The surface this nanobody covers, on a MOSC domain-containing protein from Bacillaceae, is a patch of helices and loops where hydrophobic side chains lie among lysines and arginines. All structures and changes in binding here are computed, not measured.

Target sequence: MGKVVALSIGKEKSFTWKERNIQSAIGKEKVNEAILTFDGFVGDGVANTAFHGGKERAVCYYPYEHYKKWEEEFKATINPPAFGENICGTEFTEHNTYIGDIFSLGDAVVQVTQGRVPCSTISKYNQIDTFLSRIVETCYTGYFLKVLEEGVVSERSTFQLLDRPQDKVSVWDATKVMLLDRKNKDAMLSILQIEQLAEDWKNRYKKALEKIN

Starting nanobody: QVQLQESGGGLVQAGGSLRLSCAASGGSLKLFNMAWFRQAPGKAREFAAGIYLPVDDTDYEDSVKGRFTISRDNAKNTMYLQMNSLKPEDTAVYYCAANEDVLVDYQDNPGLYDYWGKGTQVTVSS

Predicted structure:
Amino acid sequence: MGKVVALSIGKEKSFTWKERNIQSAIGKEKVNEAILTFDGFVGDGVANTAFHGGKERAVCYYPYEHYKKWEEEFKATINPPAFGENICGTEFTEHNTYIGDIFSLGDAVVQVTQGRVPCSTISKYNQIDTFLSRIVETCYTGYFLKVLEEGVVSERSTFQLLDRPQDKVSVWDATKVMLLDRKNKDAMLSILQIEQLAEDWKNRYKKALEKIN
Amino acid sequence: QVQLQESGGGLVQAGGSLRLSCAASGGSLKLFNMAWFRQAPGKAREFAAGIYLPVDDTDYEDSVKGRFTISRDNAKNTMYLQMNSLKPEDTAVYYCAANEDVLVDYQDNPGLYDYWGKGTQVTVSS
């Protein structure tokens, strides 16, 4: 049974970056409890939900198990939330969680939609220059979930698997193809069969397939 | 912030070779996805070659495959484009570009790149 180790919320902040305004909520703050709606946690800001995947990215989850690995690797103290996550939790890593998995999260019910494409703000926030490259190499990115049933979530809540619509593509498998194996036609075609996969990631795989011919 | 400077352009006869360099300052290239774009007169800037983190996977526009080779030397903080069997159609200003974020779409969109050099002219005479 997975446990919430930290629950964090925070409004997205505008950054001028690459000639564009980019929204990032990397600097979230821990809270004891929050209301989880279909649009995400109350108090957790999103500037353009339709453009950025919206409800399919309502909850950002990061495995607590990776914190000790990173601390040992970088010889640094790294406390949740270090990756902009809402939920730092136990038991369910990218390897043992599958696209479409349905979880209870406190009083709410959530569903895994996609892995996560990490951003350089993770390296900047944690002041570790190589963090982004190591996250990409390992695919220890965390993942996103959408909300199926609203409810209250607290720092004492559990995170328990309720249903697994498919068991062939883990979050790690999908993320590895997305980040490191962009010419693997067979893998992308297989991943695209998953109805529960986020629309943004479906479009990215389709675009990658077009470039292979 | 990273600053990029191209060099190695010039005039060359068809069939010849050039090597372009892109030197970086203010940042380490080993932390960046890198690409070469080119812009012929009257045309849009277009992707030529890219080299991507973390495994230095490479990609090439179809018309340059087999003739151009992208590489980098992290010790010298420099990216290269070796251009062989040059054709008059390769005449363009060549720009190096860099992005420190993970790029999950194919990297032919110039809007995905944060840092740009000022370009170097390559002219291939017939």
């Amino acid at each position: 049974m997975g446990k919430v180790v930290a629950l964090s919320i925070g409004k997205e902040k505008s950054f001028t970056w690459k000639e564009r305004n980019i929204q990032s909520a990397i600097g979230k703050e821990k809270v004891n409890e929050a209301i989880l709606t279909f649009d995400g946690f109350v108090g957790d800001g999103v500037a353009n939900t339709a453009f950025h995947g919206g409800k399919e990215r309502a909850v950002c989850y990061y495995p607590y198990e990776h914190y000790k690995k990173w601390e040992e690797e970088f010889k640094a103290t790294i406390n949740p939330p270090a990756f902009g996550e809402n939920i730092c939790g136990t038991e369910f890593t990218e390897h043992n969680t599958y696209i479409g998995d349905i979880f209870s999260l406190g009083d709410a019910v959530v569903q895994v939609t996609q892995g996560r494409v990490p951003c350089s703000t993770i390296s900047k926030y944690n002041q570790i220059d190589t963090f982004l490259s190591r996250i990409v190499e390992t695919c220890y990115t965390g993942y996103f979930l959408k909300v199926l049933e609203e409810g209250v979530v607290s720092e004492r809540s559990t995170f328990q698997l309720l249903d697994r619509p498919q068991d062939k593509v883990s979050v790690w498998d999908a993320t590895k193809v997305m980040l490191l194996d962009r010419k693997n036609k067979d893998a992308m075609l297989s991943i695209l069969q998953i109805e529960q996969l986020a629309e943004d990631w479906k479009n990215r795989y389709k675009k990658a397939l077009e470039k292979i011919n | 912030q990273v600053q990029l400077q191209e060099s190695g352009g010039g005039l060359v006869q068809a069939g010849g070779s050039l090597r372009l360099s892109c030197a970086a300052s203010g940042g380490s290239l080993k932390l960046f996805n890198m690409a070469w774009f080119r812009q012929a007169p009257g045309k849009a800037r277009e992707f030529a070659a890219g080299i991507y983190l973390p495994v230095d996977d490479t990609d090439y526009e179809d018309s340059v495959k087999g003739r151009f080779t992208i590489s980098r030397d992290n010790a010298k903080n420099t990216m290269y484009l070796q251009m062989n069997s040059l054709k008059p159609e390769d005449t363009a200003v060549y720009y190096c570009a860099a992005n420190e974020d993970v790029l999950v779409d194919y990297q032919d969109n110039p809007g995905l790149y944060d840092y740009w050099g000022k370009g170097t002219q390559v002219t291939v005479s017939s």

Numbering runs sequentially along each chain, not by an antibody scheme. Each variant is compared with the parent sequence, the best design up to that point.

Would ordering D59H, E100D, Y106F and D114Y together give me a better binder?

Prediction: No, a worse one. In the parent sequence, CDR3's E100 and D114 form salt bridges with target K124 and K18, while D59 and Y106 have no steady contact. Shortening one acid and removing the other may cost both bridges, but the variant has no reliable pose to check.

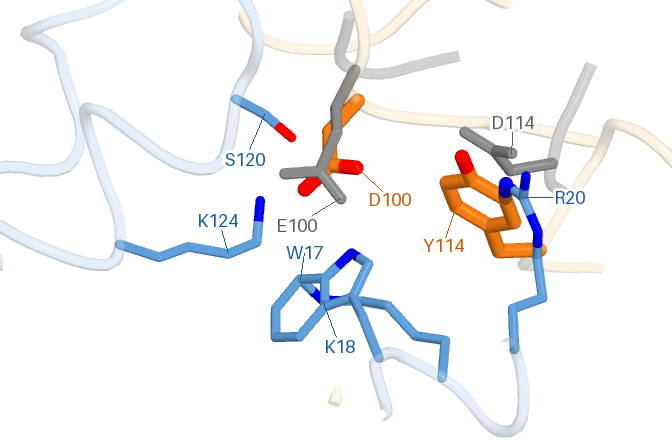
E100D and D114Y near target K18 and K124, with old side chains in gray, new ones in orange and target residues in blue. Only one of the repeated predictions is pictured each time, with dashes for its possible hydrogen bonds; the text counts only contacts that most of the models share.

Is binding lost with D105H, D108V and L112S?

Prediction: Yes, binding is expected to decline. Of these CDR3 residues, only D105 is firmly engaged, pairing with target R204 and resting against K207. A mostly neutral histidine probably suits those positive neighbors less well, though the variant's placement is uncertain.

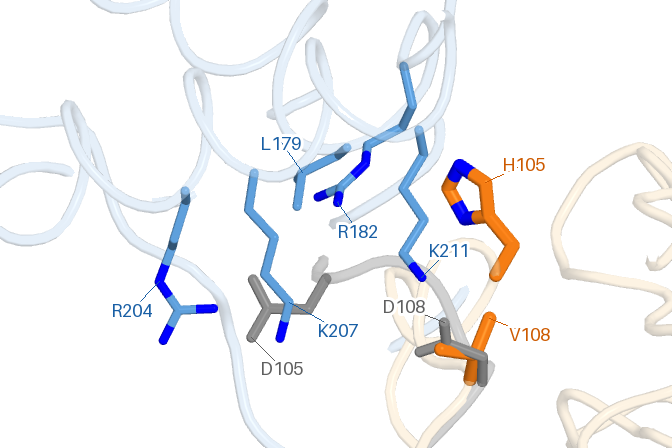
D105H and D108V, overlaid on the earlier pose, near target R204 and K207.

How does the V102D, D105H, Y106E variant compare with the parent sequence in affinity?

Prediction: It falls far short, with no dependable pose. Besides removing the acid at 105, it puts a charge where binder V102 nestles among target V117, L132 and V136. Burying aspartate among hydrophobic groups is a plausible cause.

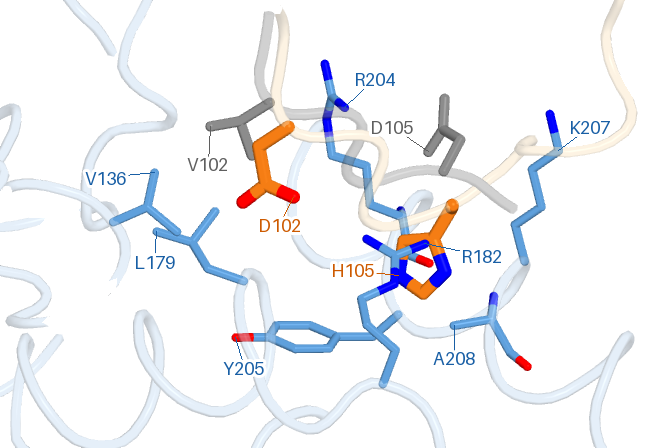
V102D and D105H, overlaid on the earlier pose, near target V136, R204 and K207.

What do P54F, E100L and L112I do to affinity?

Prediction: They lower it, and the pose becomes uncertain. CDR2's P54 sits against target V136 and L180, where phenylalanine may be too bulky. Leucine also cannot keep E100's salt bridge to target K124, so the blame is hard to assign.

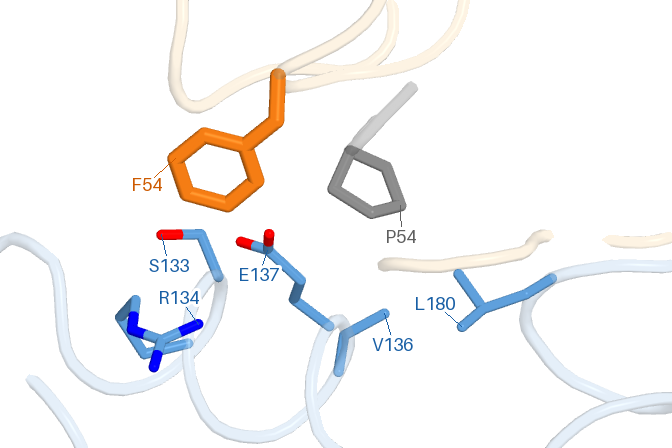
P54F, overlaid on the earlier pose, near target V136 and L180.

What consequence do D101M, V104E, D105Y and D108Q have for binding?

Prediction: Binding becomes much weaker. Binder D101 normally hydrogen-bonds to target S120 and its backbone, V104 lies against target V117, M178 and R204, and D105 pairs with R204. All three change character, which may be why no convincing pose emerges.

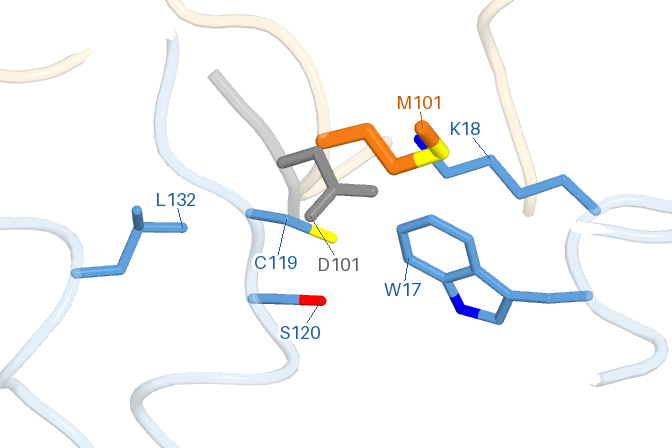
D101M, overlaid on the earlier pose, near target C119 and S120.

Would P54Y, D101M, D105W and L112E give me a better binder?

Prediction: No, a worse one, without a trustworthy pose. Methionine and tryptophan replace the acids that engage target S120 and R204, and tyrosine may crowd V136. Extra bulk seems a poor trade for those polar contacts.

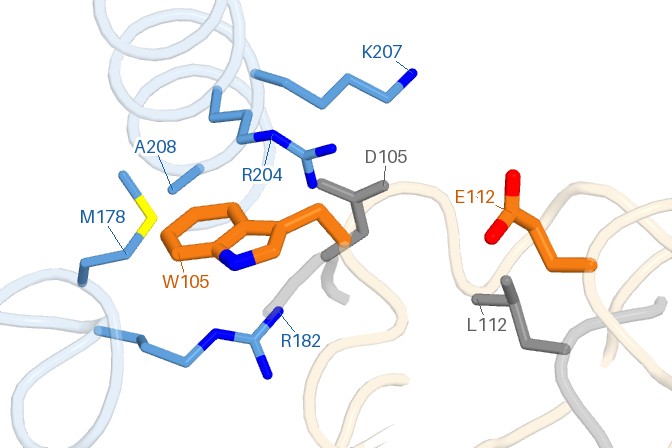
D105W and L112E, shown with target R182, R204 and K207.

Is binding lost with L31V, N99D, E100T and Y106W?

Prediction: Yes, modelled binding drops sharply. Threonine cannot reproduce E100's salt bridge with target K124. The other three residues touch the target little or not at all, and with the new pose unresolved, contacts don't explain the size of the drop.

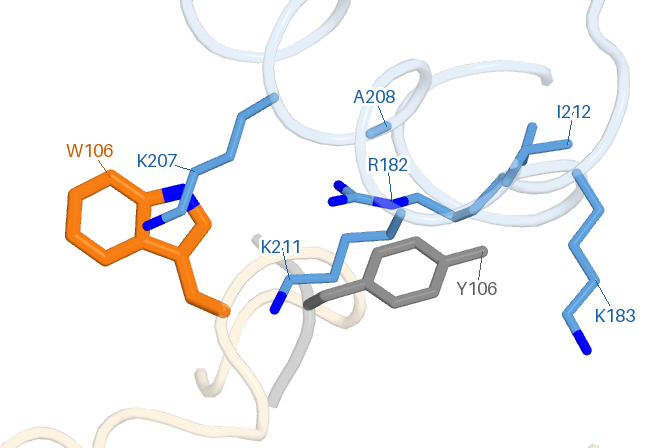
Y106W, overlaid on the earlier pose, near target R182, K207 and K211.

How does the S28T, V55T, G111S, L112N variant compare in affinity?

Prediction: It outperforms the parent sequence. T55 in CDR2 now brushes target L180, position 112 gives up a faint contact with target K18, and T28 and S111 make no steady contact. Such small differences don't explain the gain or single out a substitution. All four carry forward.

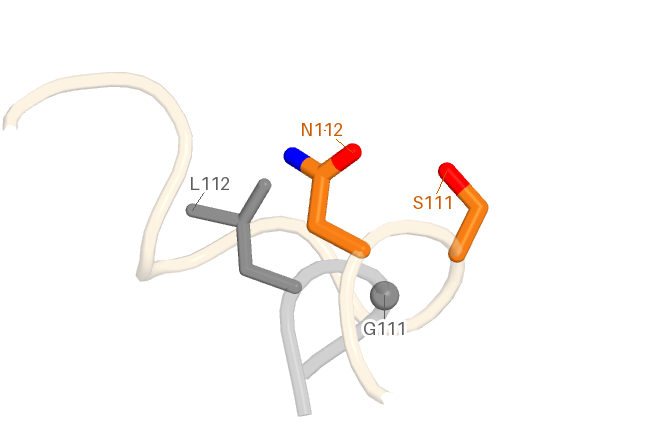
L112N and G111S, with no target residue close enough to draw.

What does K30P do to affinity?

Prediction: It raises it greatly. This CDR1 lysine has no steady contact, and proline only grazes target D129 and S133. But the pose shifts, and neighboring binder L29 settles against target W17, K124 and D129. Proline restricts the backbone, so it may hold the loop in a shape that presents L29. The gain comes even though binder E100 loses its bridge to K124 and V102 leaves V136. K30P joins the parent sequence.

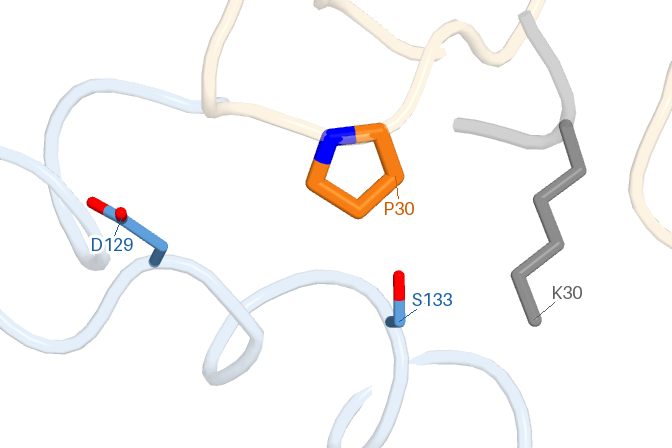
K30P near target D129 and S133, with the old binder overlaid on the new pose.

What consequence does T28I have for binding?

Prediction: Binding becomes much weaker. In the current pose, CDR1's T28 lightly touches target W17, K18 and D129. Isoleucine is larger and lacks the hydroxyl, which may suit this partly charged edge poorly. The variant cannot be placed reliably, so that remains a guess.

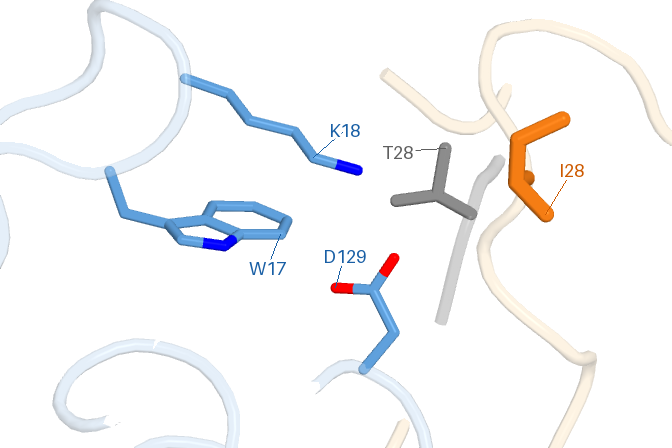
T28I near target W17, K18 and D129.

Would Y106K give me a better binder?

Prediction: No, a far worse one. Binder Y106 skims target R204 and K207, whereas lysine makes no steady contact, perhaps repelled by their charge. The pose shifts. Binder D57 gains a salt bridge to target K211 and L103 meets V117 and M178, but CDR1 loses the contacts of L29 with W17 and K124 and of F32 with L132.

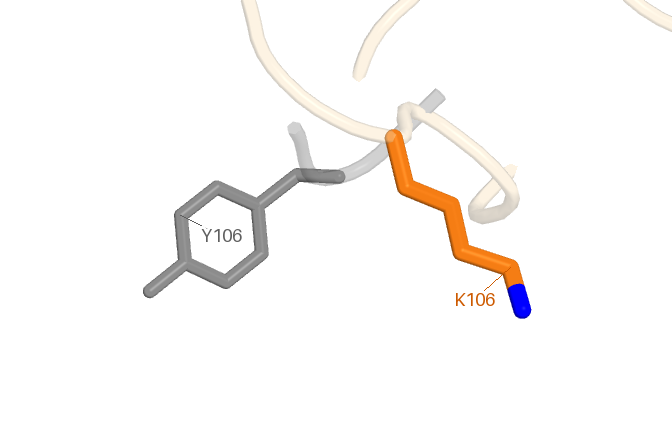
Y106K, with the old binder overlaid on the new pose and no target residue close enough to draw.

Is binding lost with D101A?

Prediction: Yes, computed binding declines steeply. Alanine loses both hydrogen bonds to target S120, and binder Y52 and V104 each lose an interaction with target R182. New contacts from binder E100 to W17 and K18 don't compensate. This single substitution suggests that the acid at 101 anchors CDR3.

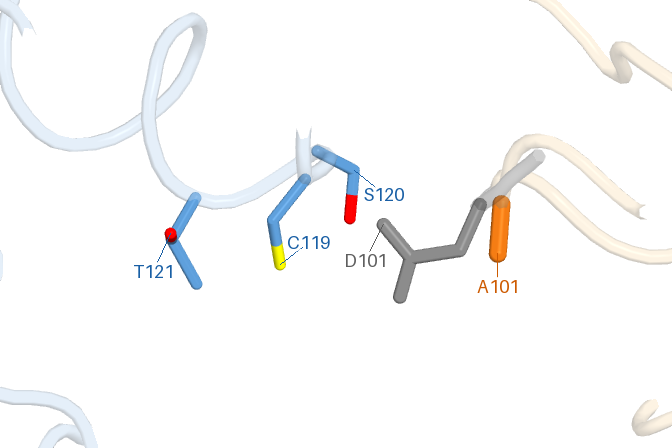
D101A near target C119, S120 and T121.

How does the N33Y, D101E, N109D variant compare in affinity?

Prediction: It outperforms the parent sequence. Glutamate keeps both hydrogen bonds to target S120 and, being one carbon longer, also packs against it. Binder Q107 gains a hydrogen bond to target K211. Positions 33 and 109 make no steady contact before or after, but could act indirectly, so E101 can't take sole credit. All three carry forward.

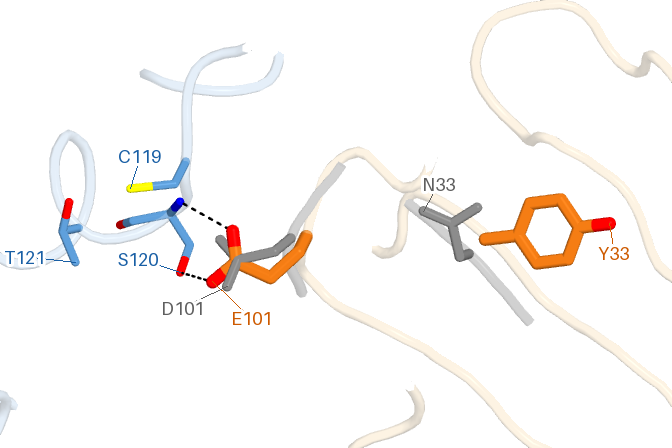
D101E and N33Y, shown with target C119, S120 and T121.

What does Y115L do to affinity?

Prediction: Nothing meaningful; it holds steady. Y115, at the end of CDR3, loses only a glancing contact with target R20, while binder T28 picks up a hydrogen bond to D129. The ring appears to contribute little, and the parent sequence stays.

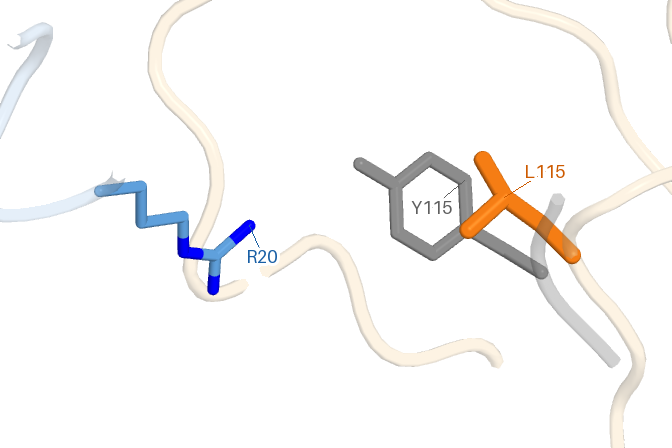
Y115L near target R20.

What consequence do T28K, P30Y, E101T and Q107W have for binding?

Prediction: Binding becomes weaker. There are new contacts: K28 forms a salt bridge with target D129, Y30 lies against D129 and T130, and binder E100 regains K124. However, T101 loses the hydrogen bonds to target S120, and W107 rests on K211 without Q107's hydrogen bond. Binder L29 also leaves K124 and D129, and V104 trades R204 for L179. The losses apparently outweigh the additions.

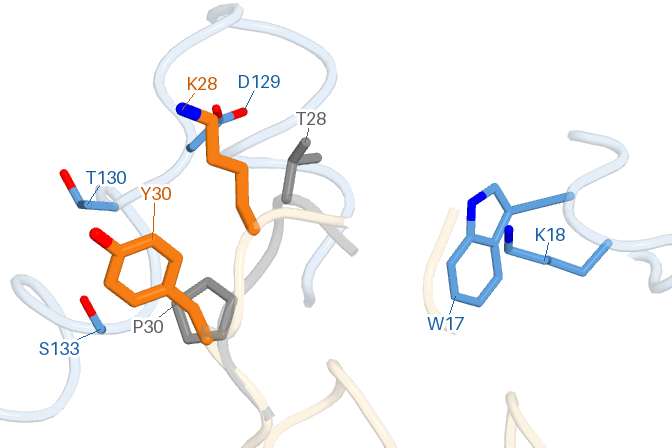
P30Y and T28K near target D129, T130 and S133.

Would L103M give me a better binder?

Prediction: No, an equivalent one. CDR3's L103 only grazes target R182, and M103 hydrogen-bonds to it through the backbone. Meanwhile, binder V104 swaps its packing on R182 for V117. The exchange seems to even out, and leucine stays.

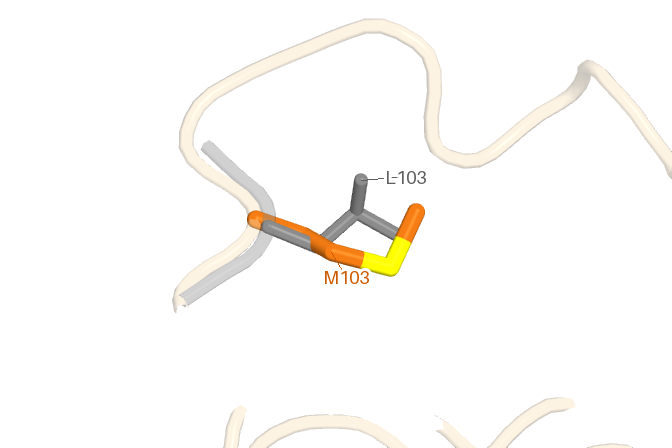
L103M, with no target residue close enough to draw.

Is binding lost with T28V, Y52H, D57S and L103N?

Prediction: Yes, binding is expected to decline. V28 packs more closely on target W17 and K18, and binder D105 gains a salt bridge to R182, but CDR2 loosens. H52 lacks tyrosine's hydrogen bond to the target L179 backbone and its packing on L179 and R182. S57 hardly reaches target K183, and P54 leaves V136. N103 also loses a faint contact with R182, though CDR2 looks the likelier cause.

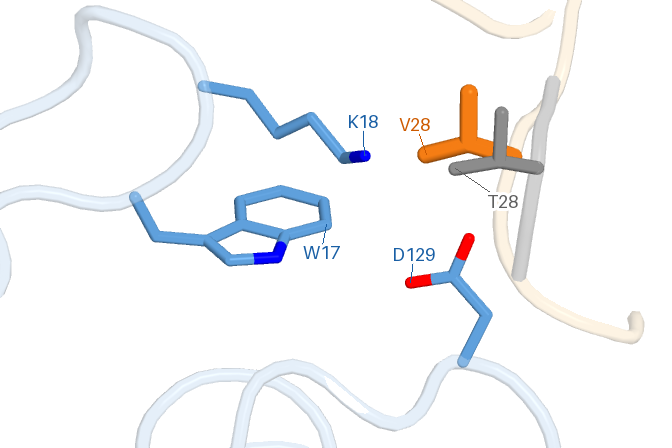
T28V near target W17, K18 and D129.

The best design carries S28T, K30P, N33Y, V55T, D101E, N109D, G111S and L112N. It is predicted to bind far better than the starting nanobody, with a confidently modelled interface.

Final sequence: QVQLQESGGGLVQAGGSLRLSCAASGGTLPLFYMAWFRQAPGKAREFAAGIYLPTDDTDYEDSVKGRFTISRDNAKNTMYLQMNSLKPEDTAVYYCAANEEVLVDYQDDPSNYDYWGKGTQVTVSS

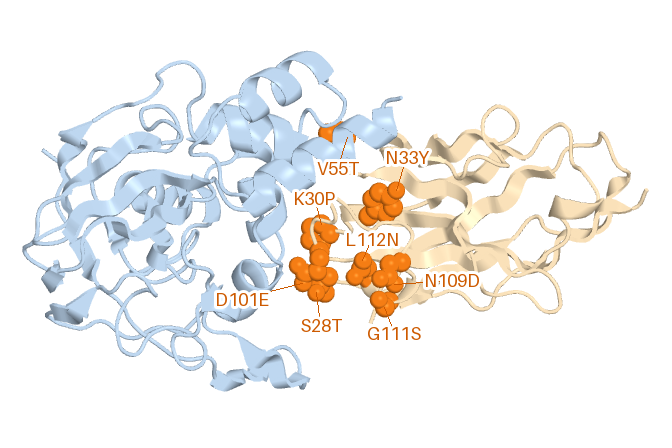
The final complex, with the target in pale blue, the binder in pale orange and the changed side chains as orange spheres.

For this target, the predictions favor a binder that engages all three CDRs. In CDR3, they favor an acid at 101 to hydrogen-bond with target S120, and valines at 102 and 104, the first against V117 and L132, the second against M178, R182 and R204. Binder Y106 and Q107 supply hydrogen bonds to target K207 and K211.

In CDR1, they favor a small polar threonine at 28 and proline at 30, with hydrophobic L29 against target W17 and F32 against L132. In CDR2, Y52 bonds to the target L179 backbone, compact P54 and T55 cover V136 and L180, and D57, T58 and D59 gather around K183. Several of these roles rest on modelled contacts alone.

The clearest things to avoid, each predicted to be costly on its own, are isoleucine at 28, alanine at 101 and lysine at 106. Combined substitutions also caution against acids at 102 or 104, aromatic rings at 54 and removing the acid at 105.